# Reading a minibinder interface on a barstar domain protein

A phenylalanine sits on a helix of our target, the barstar (barnase inhibitor) domain-containing protein from Massilia violaceinigra. A leucine and an arginine share its helix, and the flanking loops complete a site of mixed nonpolar, polar and charged groups.

The target sequence is: MRNETLRIDLTYARSPLFVRQTVARAFGIPINQEFTWELLRDLICNLDASALPKEIVFSGWSNMEITIREEAERLSGFLQVLQKRHPDIKVSIIILD

The starting minibinder, 94 residues long, is: SEVVELIEEILELLKRKHPDIYERVRPILERIARRASGDNEEFAEALRQLRNIVKNSDDPDYVFDHVMWVLFFIAEELGLDKSPAVRVYDEYYQ

A model of the two together, with the target as the first chain:
């Protein structure tokens, strides 16, 4: 059964590995290795649409971005690949001022 | 169990290499060791990753962030109250 909304909290993400492991866990991938973005693309973007959420909502993105800007760019690239493969997935980034 | 053994090993490493972090996280890690099941491979893998980071990194903030990630992960999986871990995290960075 397809999940409607997947919520990913990045508020405490201060290291690149933390971001990757958080994403893996959110998509239900068992923590069984040190994930790379290449591996996550293979494991997540190749899933059937029925195994993917209709919407992904990020909170705490600006906290993560301030600390690890390059990793935020890599996460953005991952989301672009995901949305290219699955154009019906909506991605929302909650920004608090 | 491997989870308990890994936690004990990590605490010993933290006490030697990062005593300030050790003092901050010890009560929470000890509580988790009492509550974790012995056959949880995801916990074991997360703890093996943490052990490697504690061994190989001299950056205390990097080490602390990964200790806290593992604590948040395990607490969520066990349905435990995360408030003590959130407080430790906030106090470290304040």
């Amino acid at each position: 059964m397809r999940n409607e909304t997947l919520r990913i909290d990045l508020t405490y993400a201060r290291s690149p590995l933390f971001v990757r492991q958080t994403v893996a866990r959110a998509f239900g991938i068992p923590i069984n290795q040190e994930f790379t973005w290449e591996l996550l693309r293979d494991l997540i973007c190749n899933l059937d649409a029925s195994a993917l959420p209709k919407e992904i909502v990020f909170s705490g993105w600006s906290n993560m971005e301030i600390t690890i800007r390059e990793e935020a760019e890599r996460l953005s690239g991952f989301l672009q690949v995901l949305q290219k493969r699955h154009p019906d997935i909506k991605v929302s980034i909650i920004i608090l001022d | 169990s491997e989870v308990v053994e890994l936690i004990e090993e990590i605490l010993e490493l933290l006490k030697r290499k990062h005593p300030d972090i050790y003092e901050r996280v010890r009560p929470i890690l000890e509580r988790i060791a009492r509550r974790a099941s012995g056959d949880n491979e995801e916990f074991a893998e997360a703890l093996r990753q943490l052990r490697n980071i504690v061994k190989n990194s001299d950056d205390p903030d990097y080490v602390f962030d990964h200790v806290m990630w593992v604590l948040f992960f395990i607490a969520e999986e066990l349905g435990l109250d995360k408030s003590p871990a959130v407080r430790v995290y906030d106090e470290y960075y304040q």

Every structure and binding effect here is computed, and however reasonable it looks, none has been measured.

At the start, binder helix 4 lies against target F18, Q21, T22 and R25. Helix 3 meets the target loop from P30 to E34, and helix 5 meets the loop carrying Y12 and R14. Throughout, the residues discussed belong to the target when numbered 34 or lower and to the binder when numbered 42 or higher.

## A46N

What happens when A46N puts an amide on helix 3? The design ranks lower than the start and is dropped. A46 only grazes target I31, and the variant cannot be placed reliably. A larger, polar side chain may fit poorly beside that nonpolar neighbor.

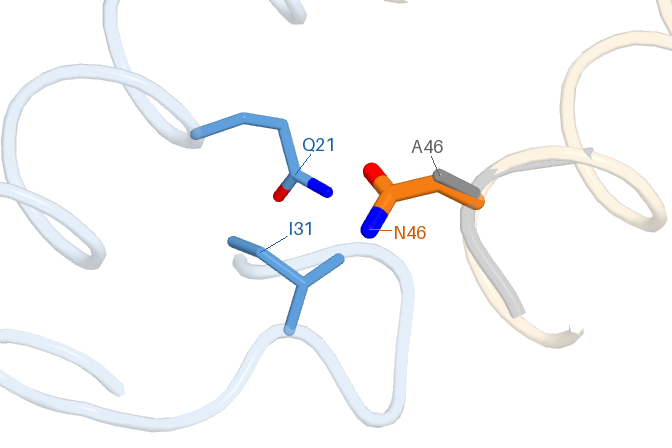
A46N is laid onto the earlier pose near target Q21 and I31, with the old side chain gray, the new one orange and target residues blue. Only one of the repeated predictions is pictured each time, with dashes for its possible hydrogen bonds; the discussion ignores those that don't recur across predictions.

## I53L + W69F + D90S

How does I53L + W69F + D90S fare? It is predicted to bind worse, so we keep the start. There, W69 on helix 4 rests against target F18, Q21 and I31 and hydrogen-bonds to T22, while I53 brushes L17 and D90 has no steady partner. With simultaneous replacements and no trustworthy new pose, we cannot assign the blame.

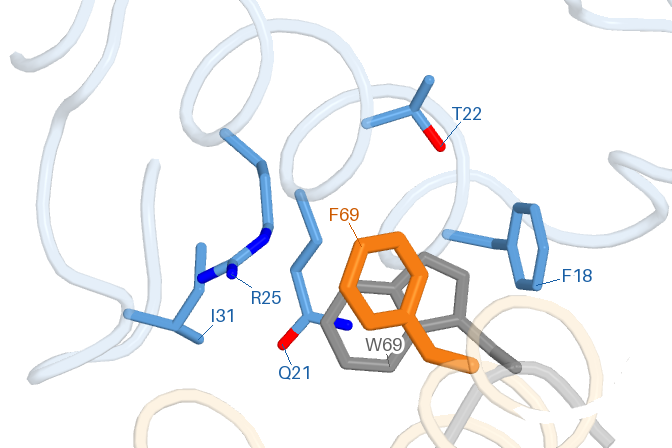
W69F is shown with target F18, Q21, T22, R25 and I31.

## Q49Y + F73M

What do you expect from Q49Y + F73M? The pair is predicted to bind better and becomes the best design so far. On helix 3, Q49 hydrogen-bonds to target Q21 and the Q33 backbone, whereas Y49 lies along I31, N32, Q33 and E34. On helix 4, M73 leans on target R25 just as F73 does.

Elsewhere, binder E42 gains a salt bridge to R25. Broad ring contact with the loop may repay the lost hydrogen bonds, though neither replacement is tested alone.

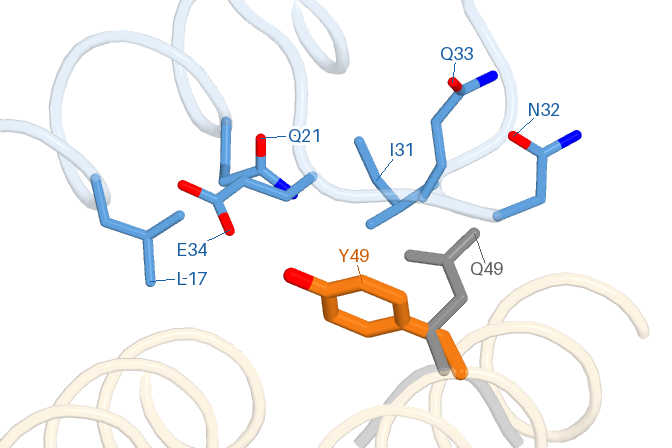
Q49Y is shown near target Q21 and I31 through E34, with the old binder laid onto the new pose.

## V86I + Y89F

Does V86I + Y89F, on helix 5, shift the balance? It is predicted to be neutral and is not kept. I86 meets target Y12 as valine does. F89 stays against R14 and F18 but loses the tyrosine's hydrogen bond to S15, which suggests that this bond is dispensable here.

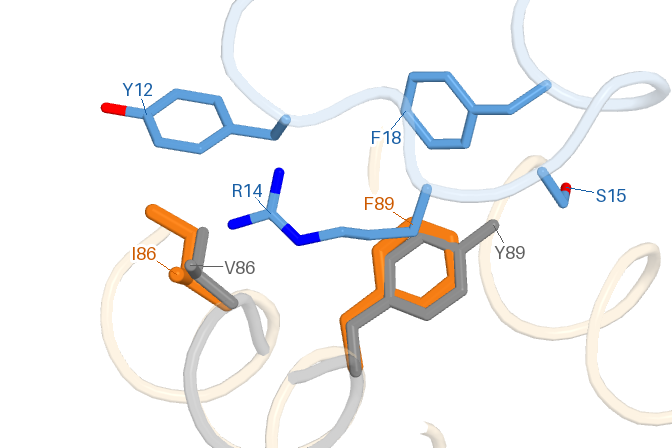
V86I and Y89F appear with target Y12, R14, S15 and F18.

## Y49S + F72L + Y89E

Where does Y49S + F72L + Y89E land? It ranks far lower and is discarded. In the best design so far, Y49 covers the target loop around N32, F72 meets Y12 and F18, and Y89 meets R14 and F18. The variant has no dependable pose. Losing aromatic surface across the interface is a plausible cause, but the individual effects cannot be separated.

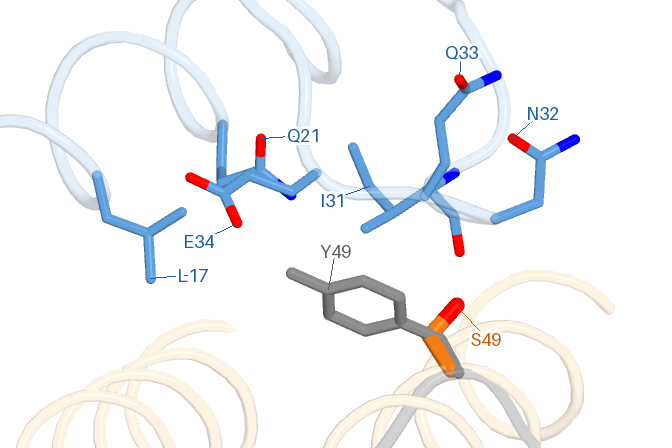
Y49S is laid onto the earlier pose beside target I31, N32, Q33 and E34.

## W69H

What if W69H exchanges one nitrogen-bearing ring for another? By the model, the design is far less likely to bind, so W69 stays. Histidine still reaches target F18, Q21 and I31, but loses R25 and T22, including the hydrogen bond. Its smaller, more polar ring probably suits the nonpolar surfaces of F18 and I31 less well.

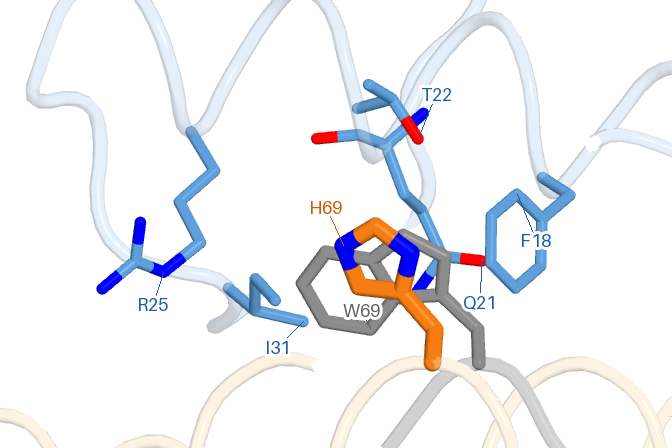
W69H is drawn among target F18, Q21, T22, R25 and I31.

## E42R + V86F + D90E

How would you rank E42R + V86F + D90E? It comes out about level with the best design so far and is left behind. R42 gives up the salt bridge to target R25, and E90 gives up the one to R14, while F86 adds R14 to the existing contact with Y12. New packing may offset the lost charge pairs, or those pairs may contribute little.

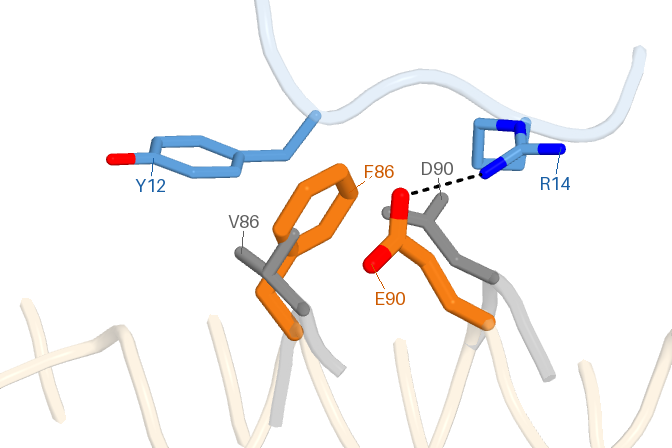
V86F and D90E are shown beside target Y12 and R14.

## D65S

What does D65S do on helix 4? It is predicted to destabilize the complex, and aspartate is retained. D65 lightly touches target S15 and L17, while serine grazes only L17. Binder Y89 also slips off target F18, but these small changes do not clearly explain the result.

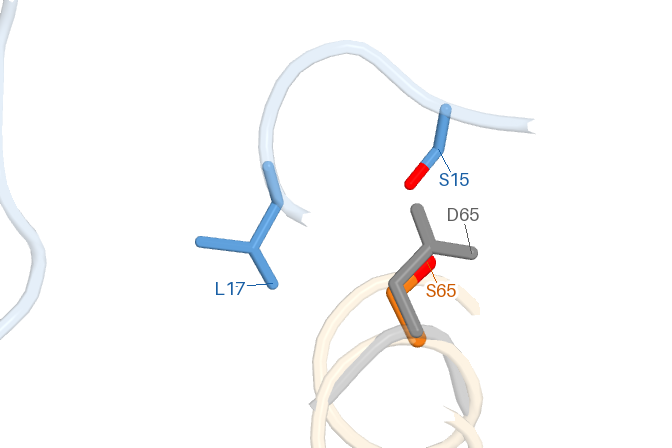
D65S appears next to target S15 and L17.

## M73E + E76Y

Farther along helix 4, what comes of M73E + E76Y? The design is predicted to bind far worse and is set aside. M73 rests on target R25 and E76 skims it, but the variant's placement is uncertain. Although glutamate near arginine looks attractive, arginine also offers a hydrocarbon stem and a flat face, which methionine may suit better. The new tyrosine could equally be responsible.

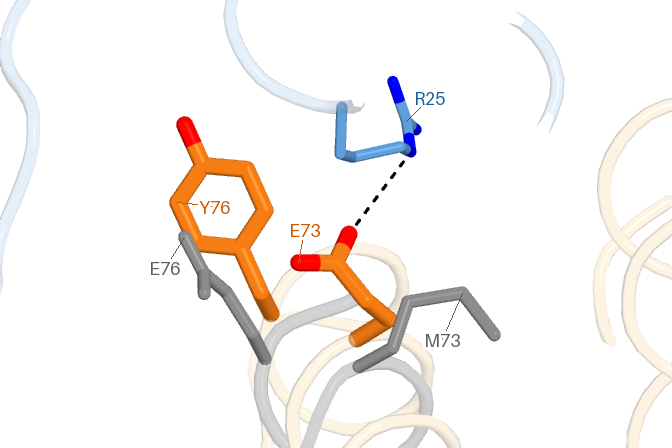
M73E and E76Y are drawn with target R25.

## Y62R

And if Y62R brings a positive charge to helix 4? The ranking is essentially unchanged, so Y62 remains. Tyrosine contacts and hydrogen-bonds to target E34, and arginine forms a salt bridge with it instead. One polar interaction seems to stand in for the other.

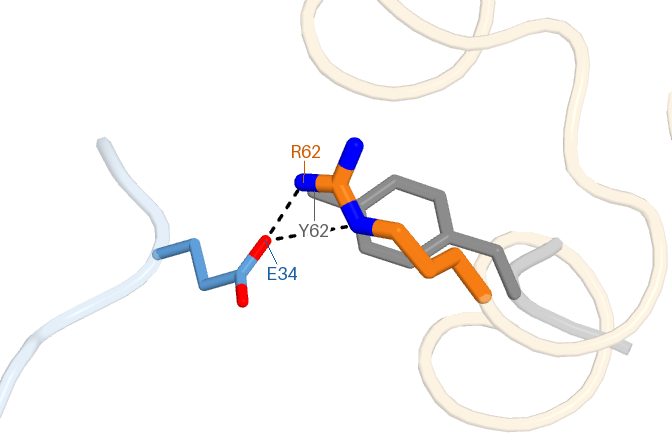
Y62R is shown with target E34.

## H66V

How does the interface respond to H66V? The replacement is predicted to be deleterious and is not adopted. H66, on helix 4, sits against target L17, which valine scarcely reaches. A more hydrophobic side chain probably offers little if it is too short to meet its partner.

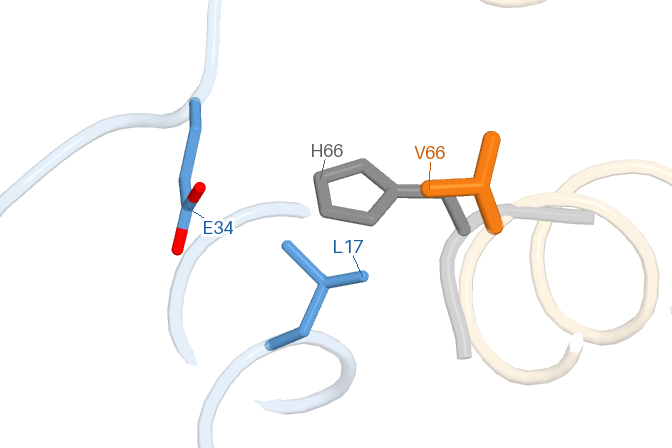
H66V appears with target L17 and E34.

## E45I

What follows when E45I removes a charge from helix 3? It is predicted to stabilize the complex and joins the best design so far. E45 only brushes target P30 and I31, whereas isoleucine settles against P30 and N32, although binder Y49 loses touch with I31. A branched hydrocarbon likely makes a better partner for the proline ring.

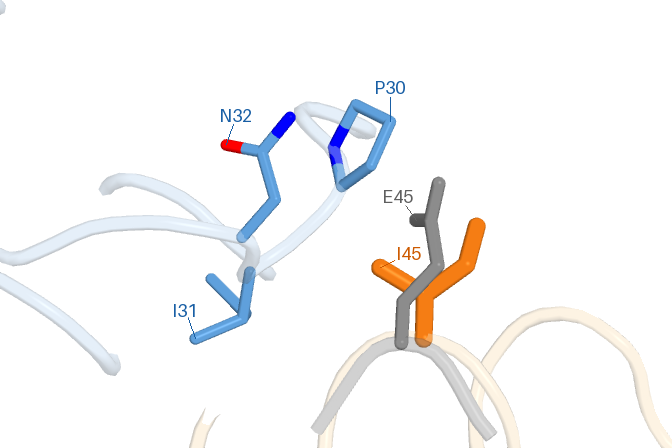
E45I is drawn beside target P30, I31 and N32.

## W69S

What is your guess for W69S? This design ranks lower, and tryptophan is kept. Serine holds on to target Q21 but loses F18, T22, R25 and I31, and the salt bridges from binder E42 and E77 to R25 disappear. Lost nonpolar coverage is the likely cost. New links from binder D65 to S15 and from E76 to R25 may cushion it.

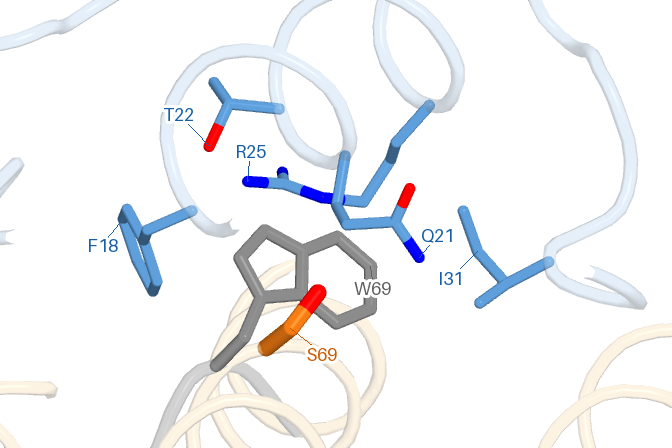
W69S is shown among target F18, Q21, T22, R25 and I31.

## E42D + W69F + Y89S

Where would you place E42D + W69F + Y89S? It is predicted to bind far better and becomes the best design so far. D42 preserves the salt bridge to target R25. F69 covers F18, Q21, T22 and I31 without tryptophan's hydrogen bond or its reach to R25. S89 gives up the tyrosine's contacts except for a light touch on R14.

Meanwhile, binder A46 closes onto I31 and Y93 onto S15, so the smaller side chains may let the helices seat differently. No single replacement earns the credit. Notice that W69F also appears in an earlier design that ranks lower, with different companions.

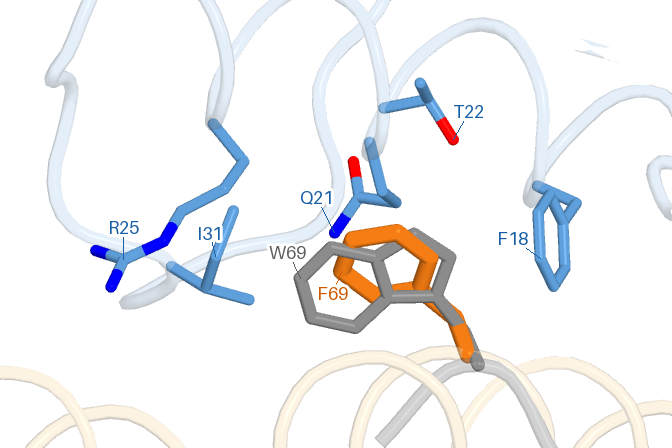
W69F is drawn with target F18, Q21, T22, R25 and I31.

## Y93F

What happens when Y93F removes a hydroxyl from helix 5? The design ranks far lower, so Y93 stays. Tyrosine lies against target R14 and S15, while phenylalanine keeps only R14. The hydroxyl may help the ring fit this polar loop, though the lost contact hardly accounts for so large a drop.

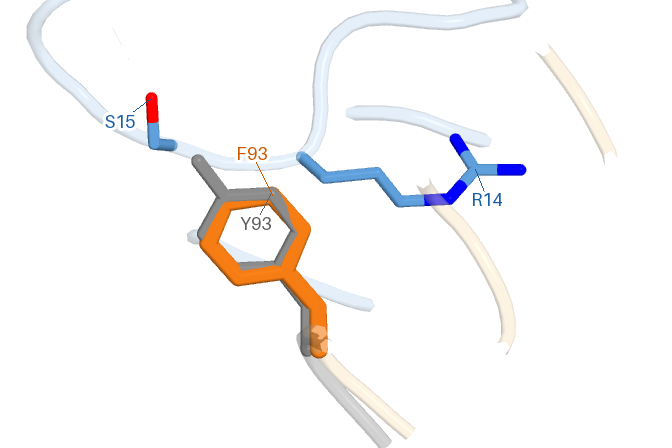
Y93F appears beside target R14 and S15.

## F72A

How does F72A play out on helix 4? It is predicted to be strongly deleterious and is rejected. F72 spans target Y12 and F18, whereas alanine meets only F18, and binder D42 also loses its packing against R25. The ring probably matters because it fills the space between the target's aromatic side chains.

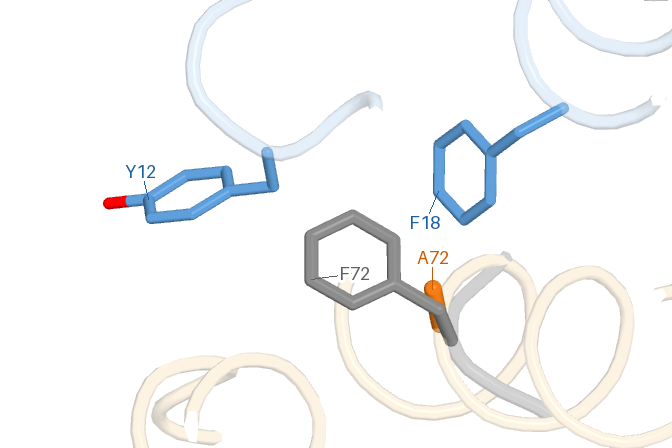
F72A is shown with target Y12 and F18.

## Y49F + F69R

What should we expect of Y49F + F69R? The model makes it less likely to bind, and neither replacement is kept. F49 still follows the target loop but loses the hydrogen bond to the E34 backbone. R69 meets F18 and Q21 and hydrogen-bonds to T22, yet loses I31, and binder Y93 leaves S15. A charge on this partly nonpolar patch may be costly, but Y49F could also contribute.

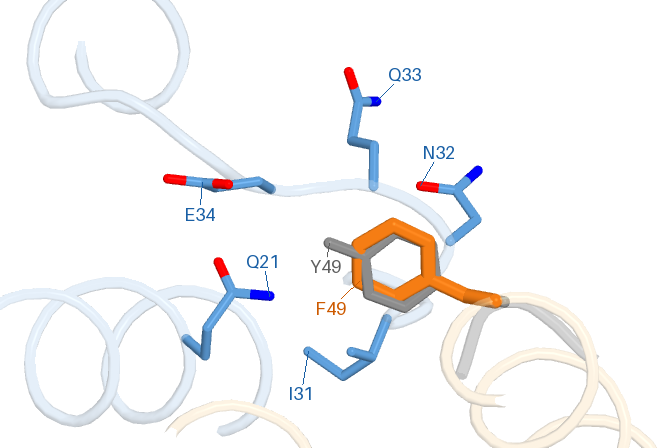
Y49F is drawn near target Q21 and I31 through E34.

## What this target wants from a binder

The best design overall carries E42D + E45I + Q49Y + W69F + F73M + Y89S. It ranks far above the start, and its interface is predicted with confidence.

Its sequence is: SEVVELIEEILELLKRKHPDIYERVRPILERIARRASGDNEDFAIALRYLRNIVKNSDDPDYVFDHVMFVLFMIAEELGLDKSPAVRVSDEYYQ

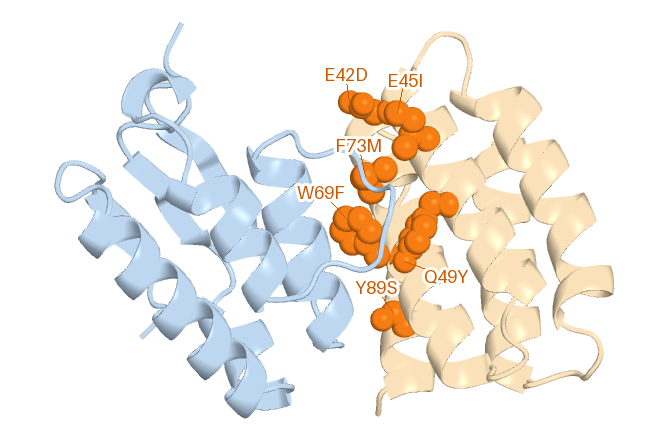
The final complex shows the target in pale blue and the binder in pale orange, with side chains that differ from the start as orange spheres.

The predictions favor an aromatic center on binder helix 4. Position 69 suits a large nonpolar ring over target F18 and I31, with no need for a hydrogen bond to T22, and F72 spans Y12 and F18. Beside target L17, D65 is preferred to serine and H66 to valine.

On helix 3, the favored pattern is nonpolar I45 against P30, small A46 against I31 and an aromatic residue at 49 along the loop. On helix 5, tyrosine at 93 is strongly preferred to phenylalanine beside R14 and S15, while position 89 can do without its ring in the final setting.

Around the target's arginines, the best design places M73, D42 and E77 at R25 and D90 at R14, though the salt bridges from 42 and 90 appear negotiable. Positions 62 and 86 also seem tolerant. The predictions argue against small, polar or charged residues at 69, trimming the ring at 72, asparagine at 46, and the pairing M73E + E76Y.